# Pairing a minibinder with a strand of LFA_3775

The target was LFA_3775, a *Legionella* protein of the UPF0102 family. Its site comprised a strand, the face of a nearby helix and adjoining loops.

Target sequence: MITQQTGRVAEKKALAYLQEQGLKLVTCNYSCRLGEIDLIMRDREYLVFIEVRSRTNANYGGGLASITYSKKQKIIKATSHYLLKNRVQDKFPLRFDVISLDGASSSIVWLKDAFGMDY

Starting binder, 68 residues: SGIFLKIGGKLWDFPSPKASRKFLKKELRELKKRPDAAENVERMLETVEKRGSKEDLKELKKIIKEVL

A model of the two together, with the target as the first chain:
């Protein structure tokens, strides 16, 4: 499956990049009925929830540059589910990051603290 | 579910003000040291008023009074 395979490749590249930046993997591909989280990692004191996106030249400024309100809601709901299930509410400050991968240039854009409380 | 709340520039999730009193007192004591403490407290109250229950707001106000 080209789309699924591209997504898994992007997630592996993002993970490797972030690990090189010093982040530690907690889990990948966390899923619940309310949503999904591509990567959950630790960055010093923070518990970081990471959305990985791929884009092509044809999608400059298109639907991959920003995260929709609906997608943010799904990520936040999955985050809440993760925190409750693992009993780590009020244990770490939280951060939502976005990794954007440009397949044409192989560049990585890491948006730290890309969204938060405005849902 | 819990309440996402920004305290002193850090985003937290916690079950409720009542269930998380000890945590909130600790964070408010640190917040008190900041020059933007009053603005941060105002935003915290607004967030809980919008997203929490009336009991949540009452408990948060009580905790704030105990620390500040």
């Amino acid at each position: 499956m080209i789309t699924q395979q591209t997504g898994r490749v992007a997630e592996k590249k993002a993970l490797a990049y972030l690990q090189e930046q010093g982040l530690k993997l907690v889990t990948c591909n966390y899923s619940c009925r309310l949503g999904e989280i591509d990567l959950i990692m630790r960055d010093r004191e923070y518990l970081v929830f990471i959305e990985v996106r791929s884009r092509t030249n044809a999608n400059y400024g298109g639907g991959l540059a920003s995260i929709t309100y609906s997608k943010k809601q799904k990520i936040i709901k999955a985050t809440s589910h993760y925190l409750l299930k693992n009993r780590v509410q009020d244990k770490f400050p939280l951060r939502f990051d976005v990794i954007s991968l440009d397949g044409a240039s192989s560049s990585i854009v890491w948006l730290k603290d890309a969204f938060g409380m405005d849902y | 579910s819990g309440i996402f709340l920004k305290i002193g520039g850090k985003l937290w999730d916690f079950p409720s003000p009542k269930a998380s009193r000890k945590f909130l007192k600790k964070e408010l004591r640190e917040l008190k040291k900041r020059p933007d403490a009053a603005e941060n407290v105002e935003r915290m109250l607004e967030t809980v008023e919008k997203r929490g229950s009336k009991e949540d707001l009452k408990e948060l106000k009580k905790i704030i009074k105990e620390v500040l």

The binder's second strand paired with the target's backbone at Leu94 and Asp90, flanked by contacts from its first strand and helices. All structures and binding changes here were computed, not measured in a laboratory. Each trial altered the best design so far, called the template, and was compared with it.

## The middle of the binder's second strand

The first trial put phenylalanine in place of the binder's Asp13, which lay against the target's Leu83 and hydrogen-bonded to its Gln89. The mutation was predicted to boost affinity greatly, and the variant became the template. Phe13 gave up that side-chain bond but kept the backbone bond to the target's Asp90 and spread across Ser80, Leu83, Leu84 and Gln89. An aromatic ring probably suited this leucine-rich helix face better than a carboxylate, which is costly to bury.

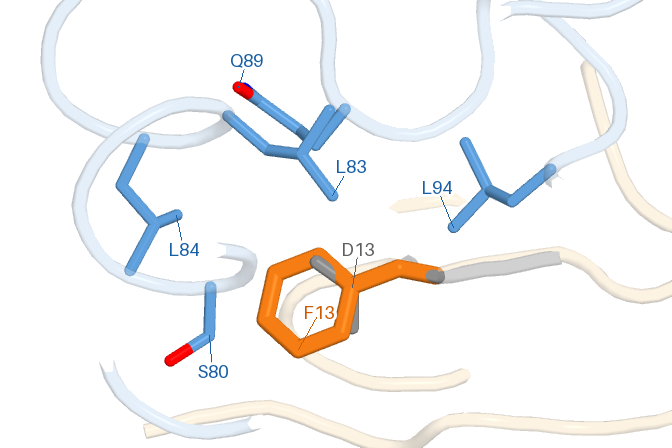
Phenylalanine in place of Asp13 beside the target's Ser80, Leu83, Leu84 and Gln89, with the old side chain gray, the new one orange and target residues blue. The close-ups each come from a single predicted structure, whose polar contacts are dashed; the text follows the consensus of the predictions, so the two can differ.

Next came glutamate in place of the binder's Trp12, which rested on the target's Asp90, Phe92 and Pro93. Taken alone, this variant was expected to bind far less tightly than the template. No reliable pose emerged, though losing a broad ring and bringing negative charge near the target's Asp90 could both have hurt.

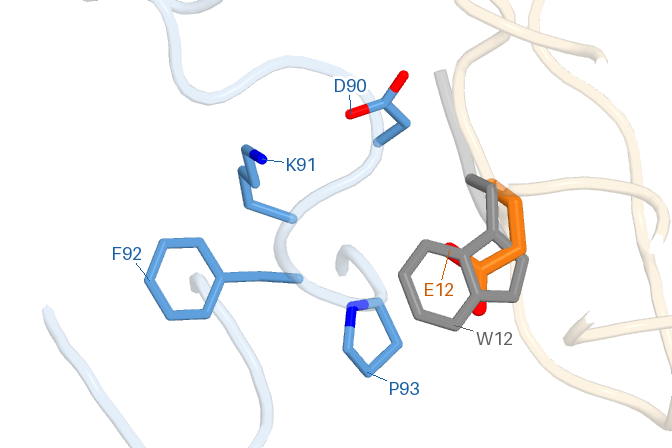
Glutamate in place of Trp12, laid onto the earlier pose near the target's Asp90, Phe92 and Pro93.

Tyrosine in place of Trp12 altered the same contacts. The binder bearing it engaged the target about as tightly in the model, and the template stood. Tyr12 no longer reached the target's Asp90, which the binder's Ser20 now leaned on, but it still covered Phe92 and Pro93. The smaller ring apparently sufficed.

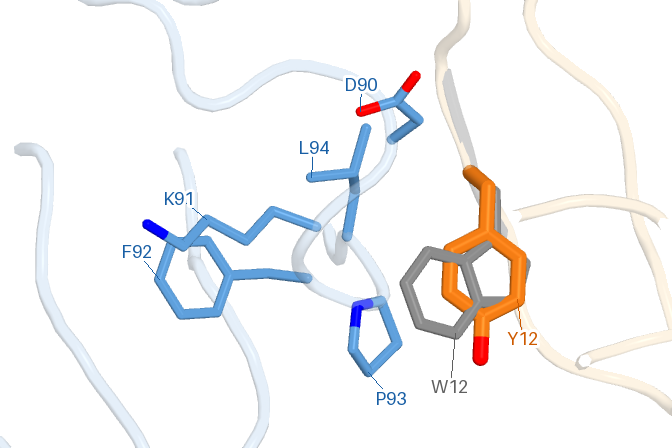
Tyrosine in place of Trp12, with the target's Asp90, Phe92 and Pro93.

Tryptophan in place of the binder's Phe13 enlarged the ring lying on the target's Ser80, Leu83, Leu84 and Gln89. The predicted result was near parity, so Phe13 stayed. Trp13 touched the same residues and hydrogen-bonded to Ser80, but the backbone bond to the target's Asp90 disappeared. Gains and losses may have cancelled.

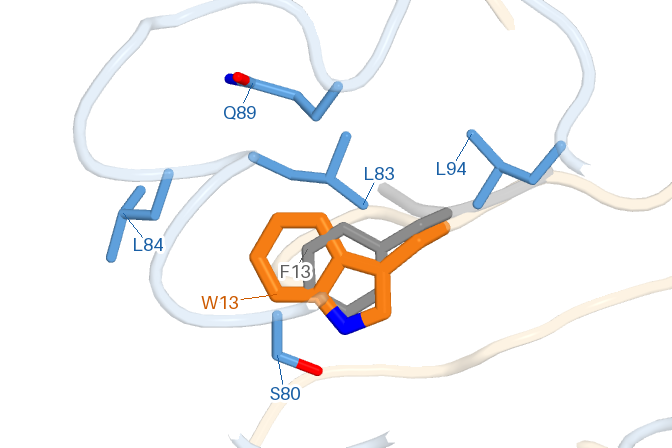
Tryptophan in place of Phe13, against the target's Ser80, Leu83, Leu84 and Gln89.

Lysine in place of the binder's Trp12 set a positive charge where the ring had met the target's Asp90, Phe92 and Pro93. Once this mutation was made, the modelled grip was far looser. Lys12 still reached Phe92 and Pro93, as tyrosine had, suggesting that a flexible, charged chain was a poor substitute for a flat ring.

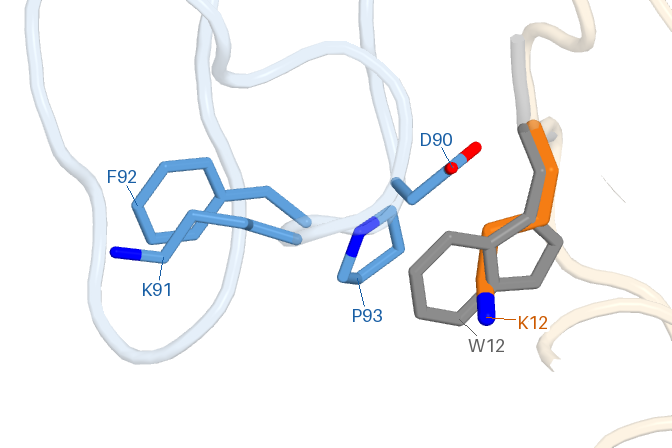
Lysine in place of Trp12, near the target's Asp90, Phe92 and Pro93.

## The ends of the second strand

Tyrosine in place of the binder's Phe14 added a hydroxyl to a residue that only grazed the target's Gln89 and Asp90. This form was predicted to grip less tightly and was set aside. Tyr14 actually settled against Asp90, so the contacts did not explain the loss.

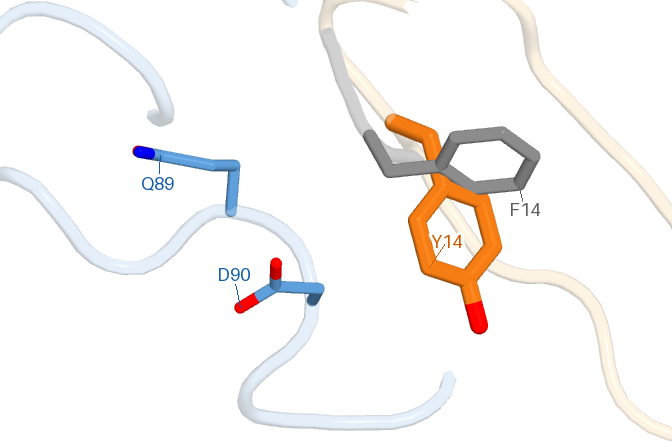
Tyrosine in place of Phe14, beside the target's Gln89 and Asp90.

The next trial combined glutamine in place of the binder's Lys10 with proline in place of its Leu11. Lys10 had formed a salt bridge with the target's Glu45 and touched Pro93; Leu11 had bonded to the backbone of Leu94 and contacted Phe96 and Met117. The pair severely compromised predicted affinity and left no dependable pose. Glutamine cannot form a salt bridge, and proline lacks the amide hydrogen used in strand pairing, so either could have been responsible.

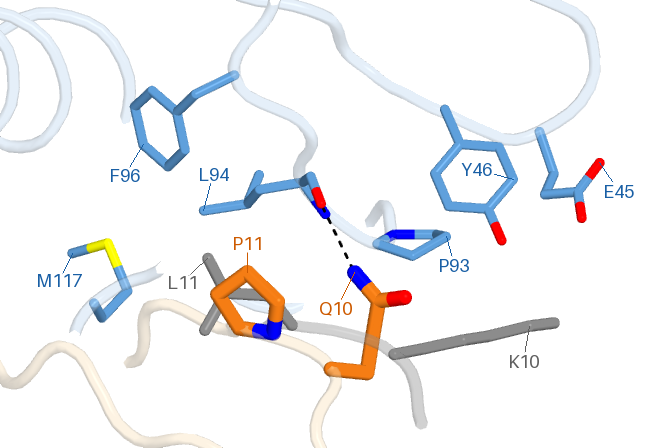
Glutamine in place of Lys10 and proline in place of Leu11, with the target's Glu45, Pro93, Leu94, Phe96 and Met117.

In the loop after the strand, lysine was tried in place of the binder's Pro15, which touched the target's Gln89. On its own, the variant was expected to bind more tightly, and it became the template. Lys15 reached Leu84 as well as Gln89, while the binder's Leu11 gained a contact with the target's Leu94. The longer side chain, or a backbone freed from proline's constraint, may have helped the strand settle.

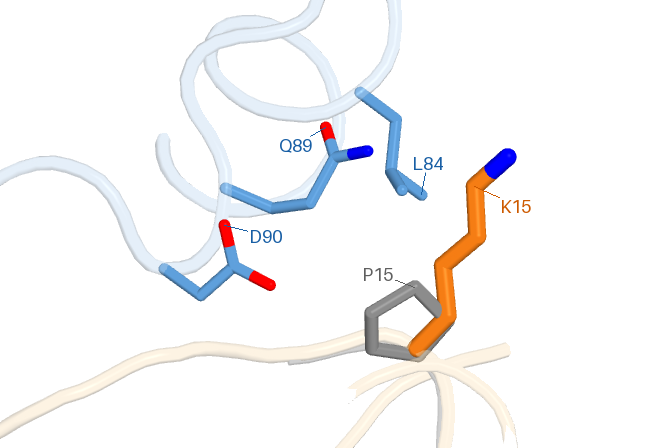
Lysine in place of Pro15, near the target's Leu84, Gln89 and Asp90.

## The two strands and their aromatic side chains

Tyrosine in place of the binder's Trp12, still resting on the target's Asp90, Phe92 and Pro93, was tried again on the new template. The binder bearing it was computed to engage about as tightly, and was not retained. Tyr12 again covered Phe92 and Pro93 without Asp90, implying that this last contact was dispensable.

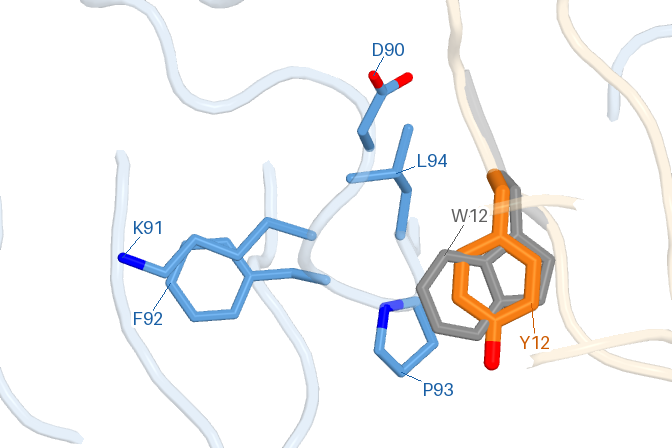
Tyrosine in place of Trp12, beside the target's Asp90, Phe92, Pro93 and Leu94.

On the binder's first strand, leucine went in place of Phe4, which spanned the target's Ile76, Thr79, Ser80, Leu94 and Met117. The prediction was a loss of affinity, and Phe4 stayed. Leu4 kept Ile76 and Met117 and picked up Tyr119, but lost Thr79, Ser80 and Leu94. Though hydrophobic, it was probably too small to bridge the target's helix and strand.

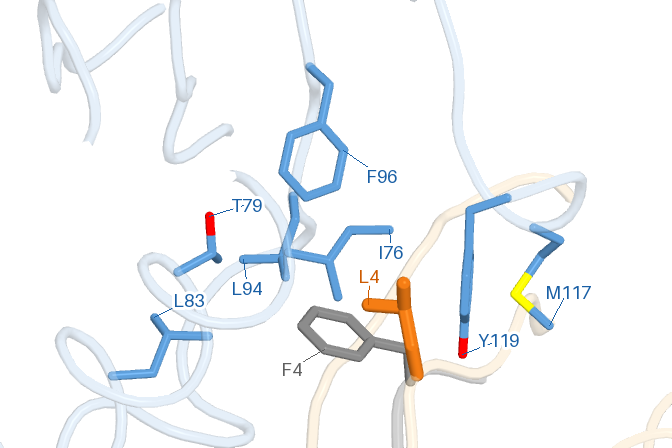
Leucine in place of Phe4, among the target's Ile76, Thr79, Leu94, Met117 and Tyr119.

Another trial paired tyrosine in place of the binder's Trp12 with isoleucine in place of its Phe14. The old residues had respectively covered the target's Asp90, Phe92 and Pro93 and brushed its Gln89 and Asp90. With both mutations made, the predicted grip tightened, and both entered the template. Tyr12 held Phe92 and Pro93, while Ile14 scarcely met Asp90. Elsewhere the binder's Phe4 gained the target's Leu83, and Lys15 lost its contacts. Since tyrosine alone had been neutral, isoleucine was the likelier contributor, perhaps because its branched side chain favors a strand conformation.

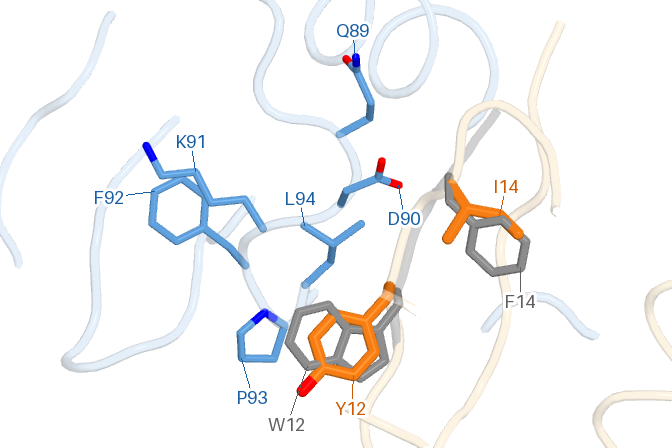
Tyrosine in place of Trp12 and isoleucine in place of Phe14, along the target's Gln89, Asp90, Phe92 and Pro93.

## Around the target's Asp90 loop

Asparagine in place of the binder's Tyr12 came together with histidine in place of Phe23, in its first helix. Tyr12 had lain on the target's Phe92 and Pro93, and Phe23 on Asp90. This form was predicted to grip far less tightly, and its pose was uncertain. Losing the ring at position 12 fitted the earlier pattern, but the effect could not be separated from that of histidine.

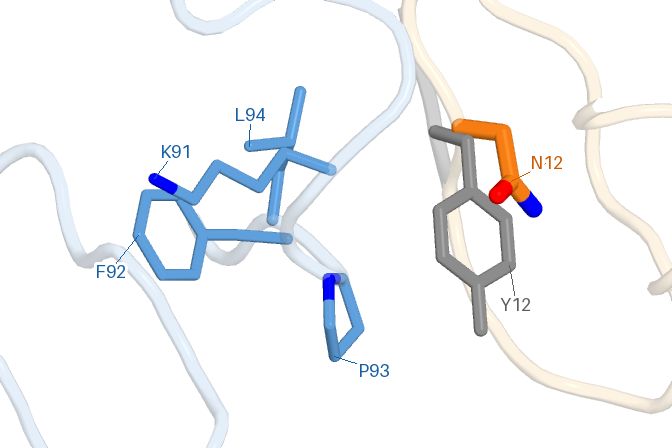
Asparagine in place of Tyr12, laid onto the earlier pose near the target's Lys91, Phe92, Pro93 and Leu94.

Valine in place of the binder's Tyr12 offered a small hydrophobic group to the same target residues, Phe92 and Pro93. The mutation sharply reduced predicted affinity. Val12 only skimmed those residues and Leu94, and the salt bridge from the binder's Lys10 to the target's Glu45 was lost. Hydrophobicity without a ring's reach and breadth seemed insufficient.

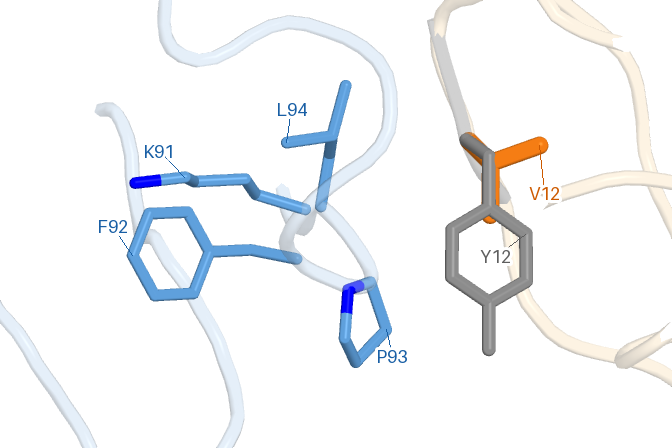
Valine in place of Tyr12, with the target's Phe92, Pro93 and Leu94.

Lysine in place of the binder's Phe23 changed the side chain resting on the target's Asp90. By itself, the variant was expected to bind less tightly than the template. Lys23 kept the contact and even hydrogen-bonded to Asp90's backbone, but the binder's Phe4 lost the target's Leu83. The new bond apparently did not make up for the missing ring.

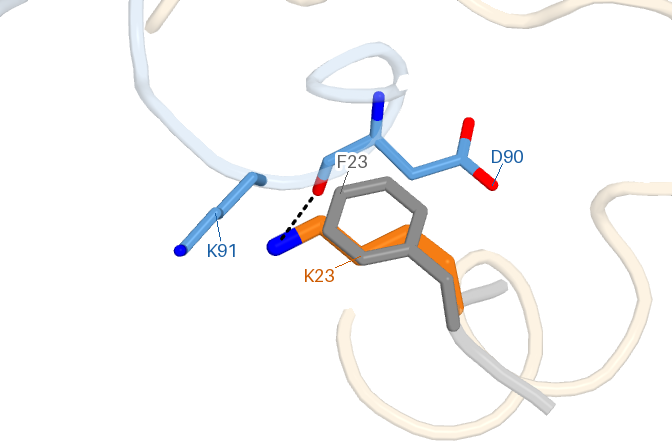
Lysine in place of Phe23, beside the target's Asp90 and Lys91.

Glutamine in place of Phe23 presented a neutral polar group to the target's Asp90 instead. The binder bearing it also engaged less tightly in the model, leaving the template unchanged. Gln23 still touched Asp90, and the binder's Phe4 again lost the target's Leu83. The shared result suggested that phenylalanine's hydrophobic bulk mattered, possibly by bracing the binder's helix against its strands.

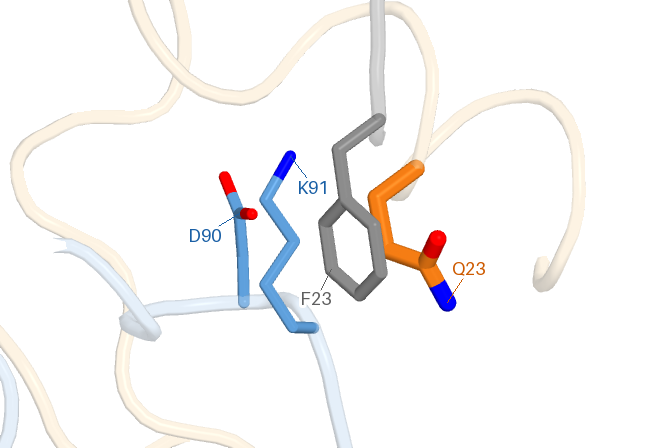
Glutamine in place of Phe23, beside the target's Asp90 and Lys91.

Tryptophan in place of the binder's Tyr12, over the target's Phe92 and Pro93, was then combined with asparagine in place of Ser16, a binder loop residue without a lasting target contact. Predicted affinity stayed roughly level, and neither mutation was kept. Trp12 regained the target's Asp90, while Asn16 likewise made no stable contact. The binder's Phe4 lost the target's Ser80 and Leu83, and its Arg51 lost a hydrogen bond to the target's Met117, perhaps offsetting any gain.

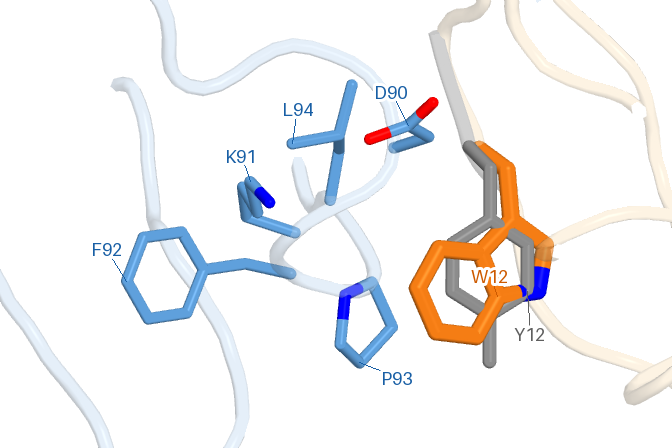
Tryptophan in place of Tyr12, with the target's Asp90, Phe92 and Pro93.

Tryptophan in place of Tyr12 was also tried singly, over the same Phe92 and Pro93 of the target. Once it was made, the modelled grip remained about as tight, and the template stood. Trp12 again added the target's Asp90. The two rings thus appeared interchangeable, which supported Ile14 as the source of the earlier gain.

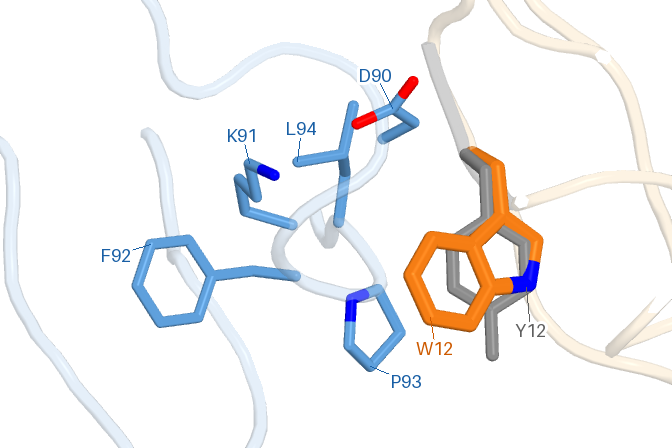
Tryptophan alone in place of Tyr12, near the target's Asp90, Phe92, Pro93 and Leu94.

## The whole interface

The best design carried Tyr12, Phe13, Ile14 and Lys15. It was predicted to bind far better than the starting binder, with a confidently modelled interface.

Final binder: SGIFLKIGGKLYFIKSPKASRKFLKKELRELKKRPDAAENVERMLETVEKRGSKEDLKELKKIIKEVL

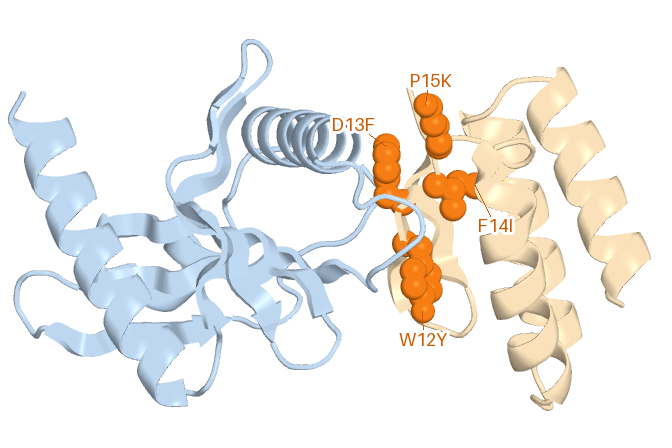
The final complex, with the target pale blue, the binder pale orange and side chains that differ from the start as orange spheres.

The predictions favored a binder strand paired with the target's backbone at Leu94 and Asp90, surrounded by aromatic side chains. Binder position 13 called for phenylalanine or tryptophan against the target's Leu83 and Leu84, and position 12 for tyrosine or tryptophan over its Phe92 and Pro93. Phenylalanine was preferred at position 4, between the target's helix and strand, and at position 23, beside its Asp90. Isoleucine at 14 and lysine at 15 were favored despite little final contact. The salt bridge from the binder's Lys10 to the target's Glu45 and the backbone bond from its Leu11 appeared worth preserving, although they were only tested together.

The predictions argued against charged or small residues at binder position 12, aspartate at 13, tyrosine at 14, leucine at 4 and polar replacements at 23. On this target, they favored broad rings in the right places over an additional side-chain hydrogen bond.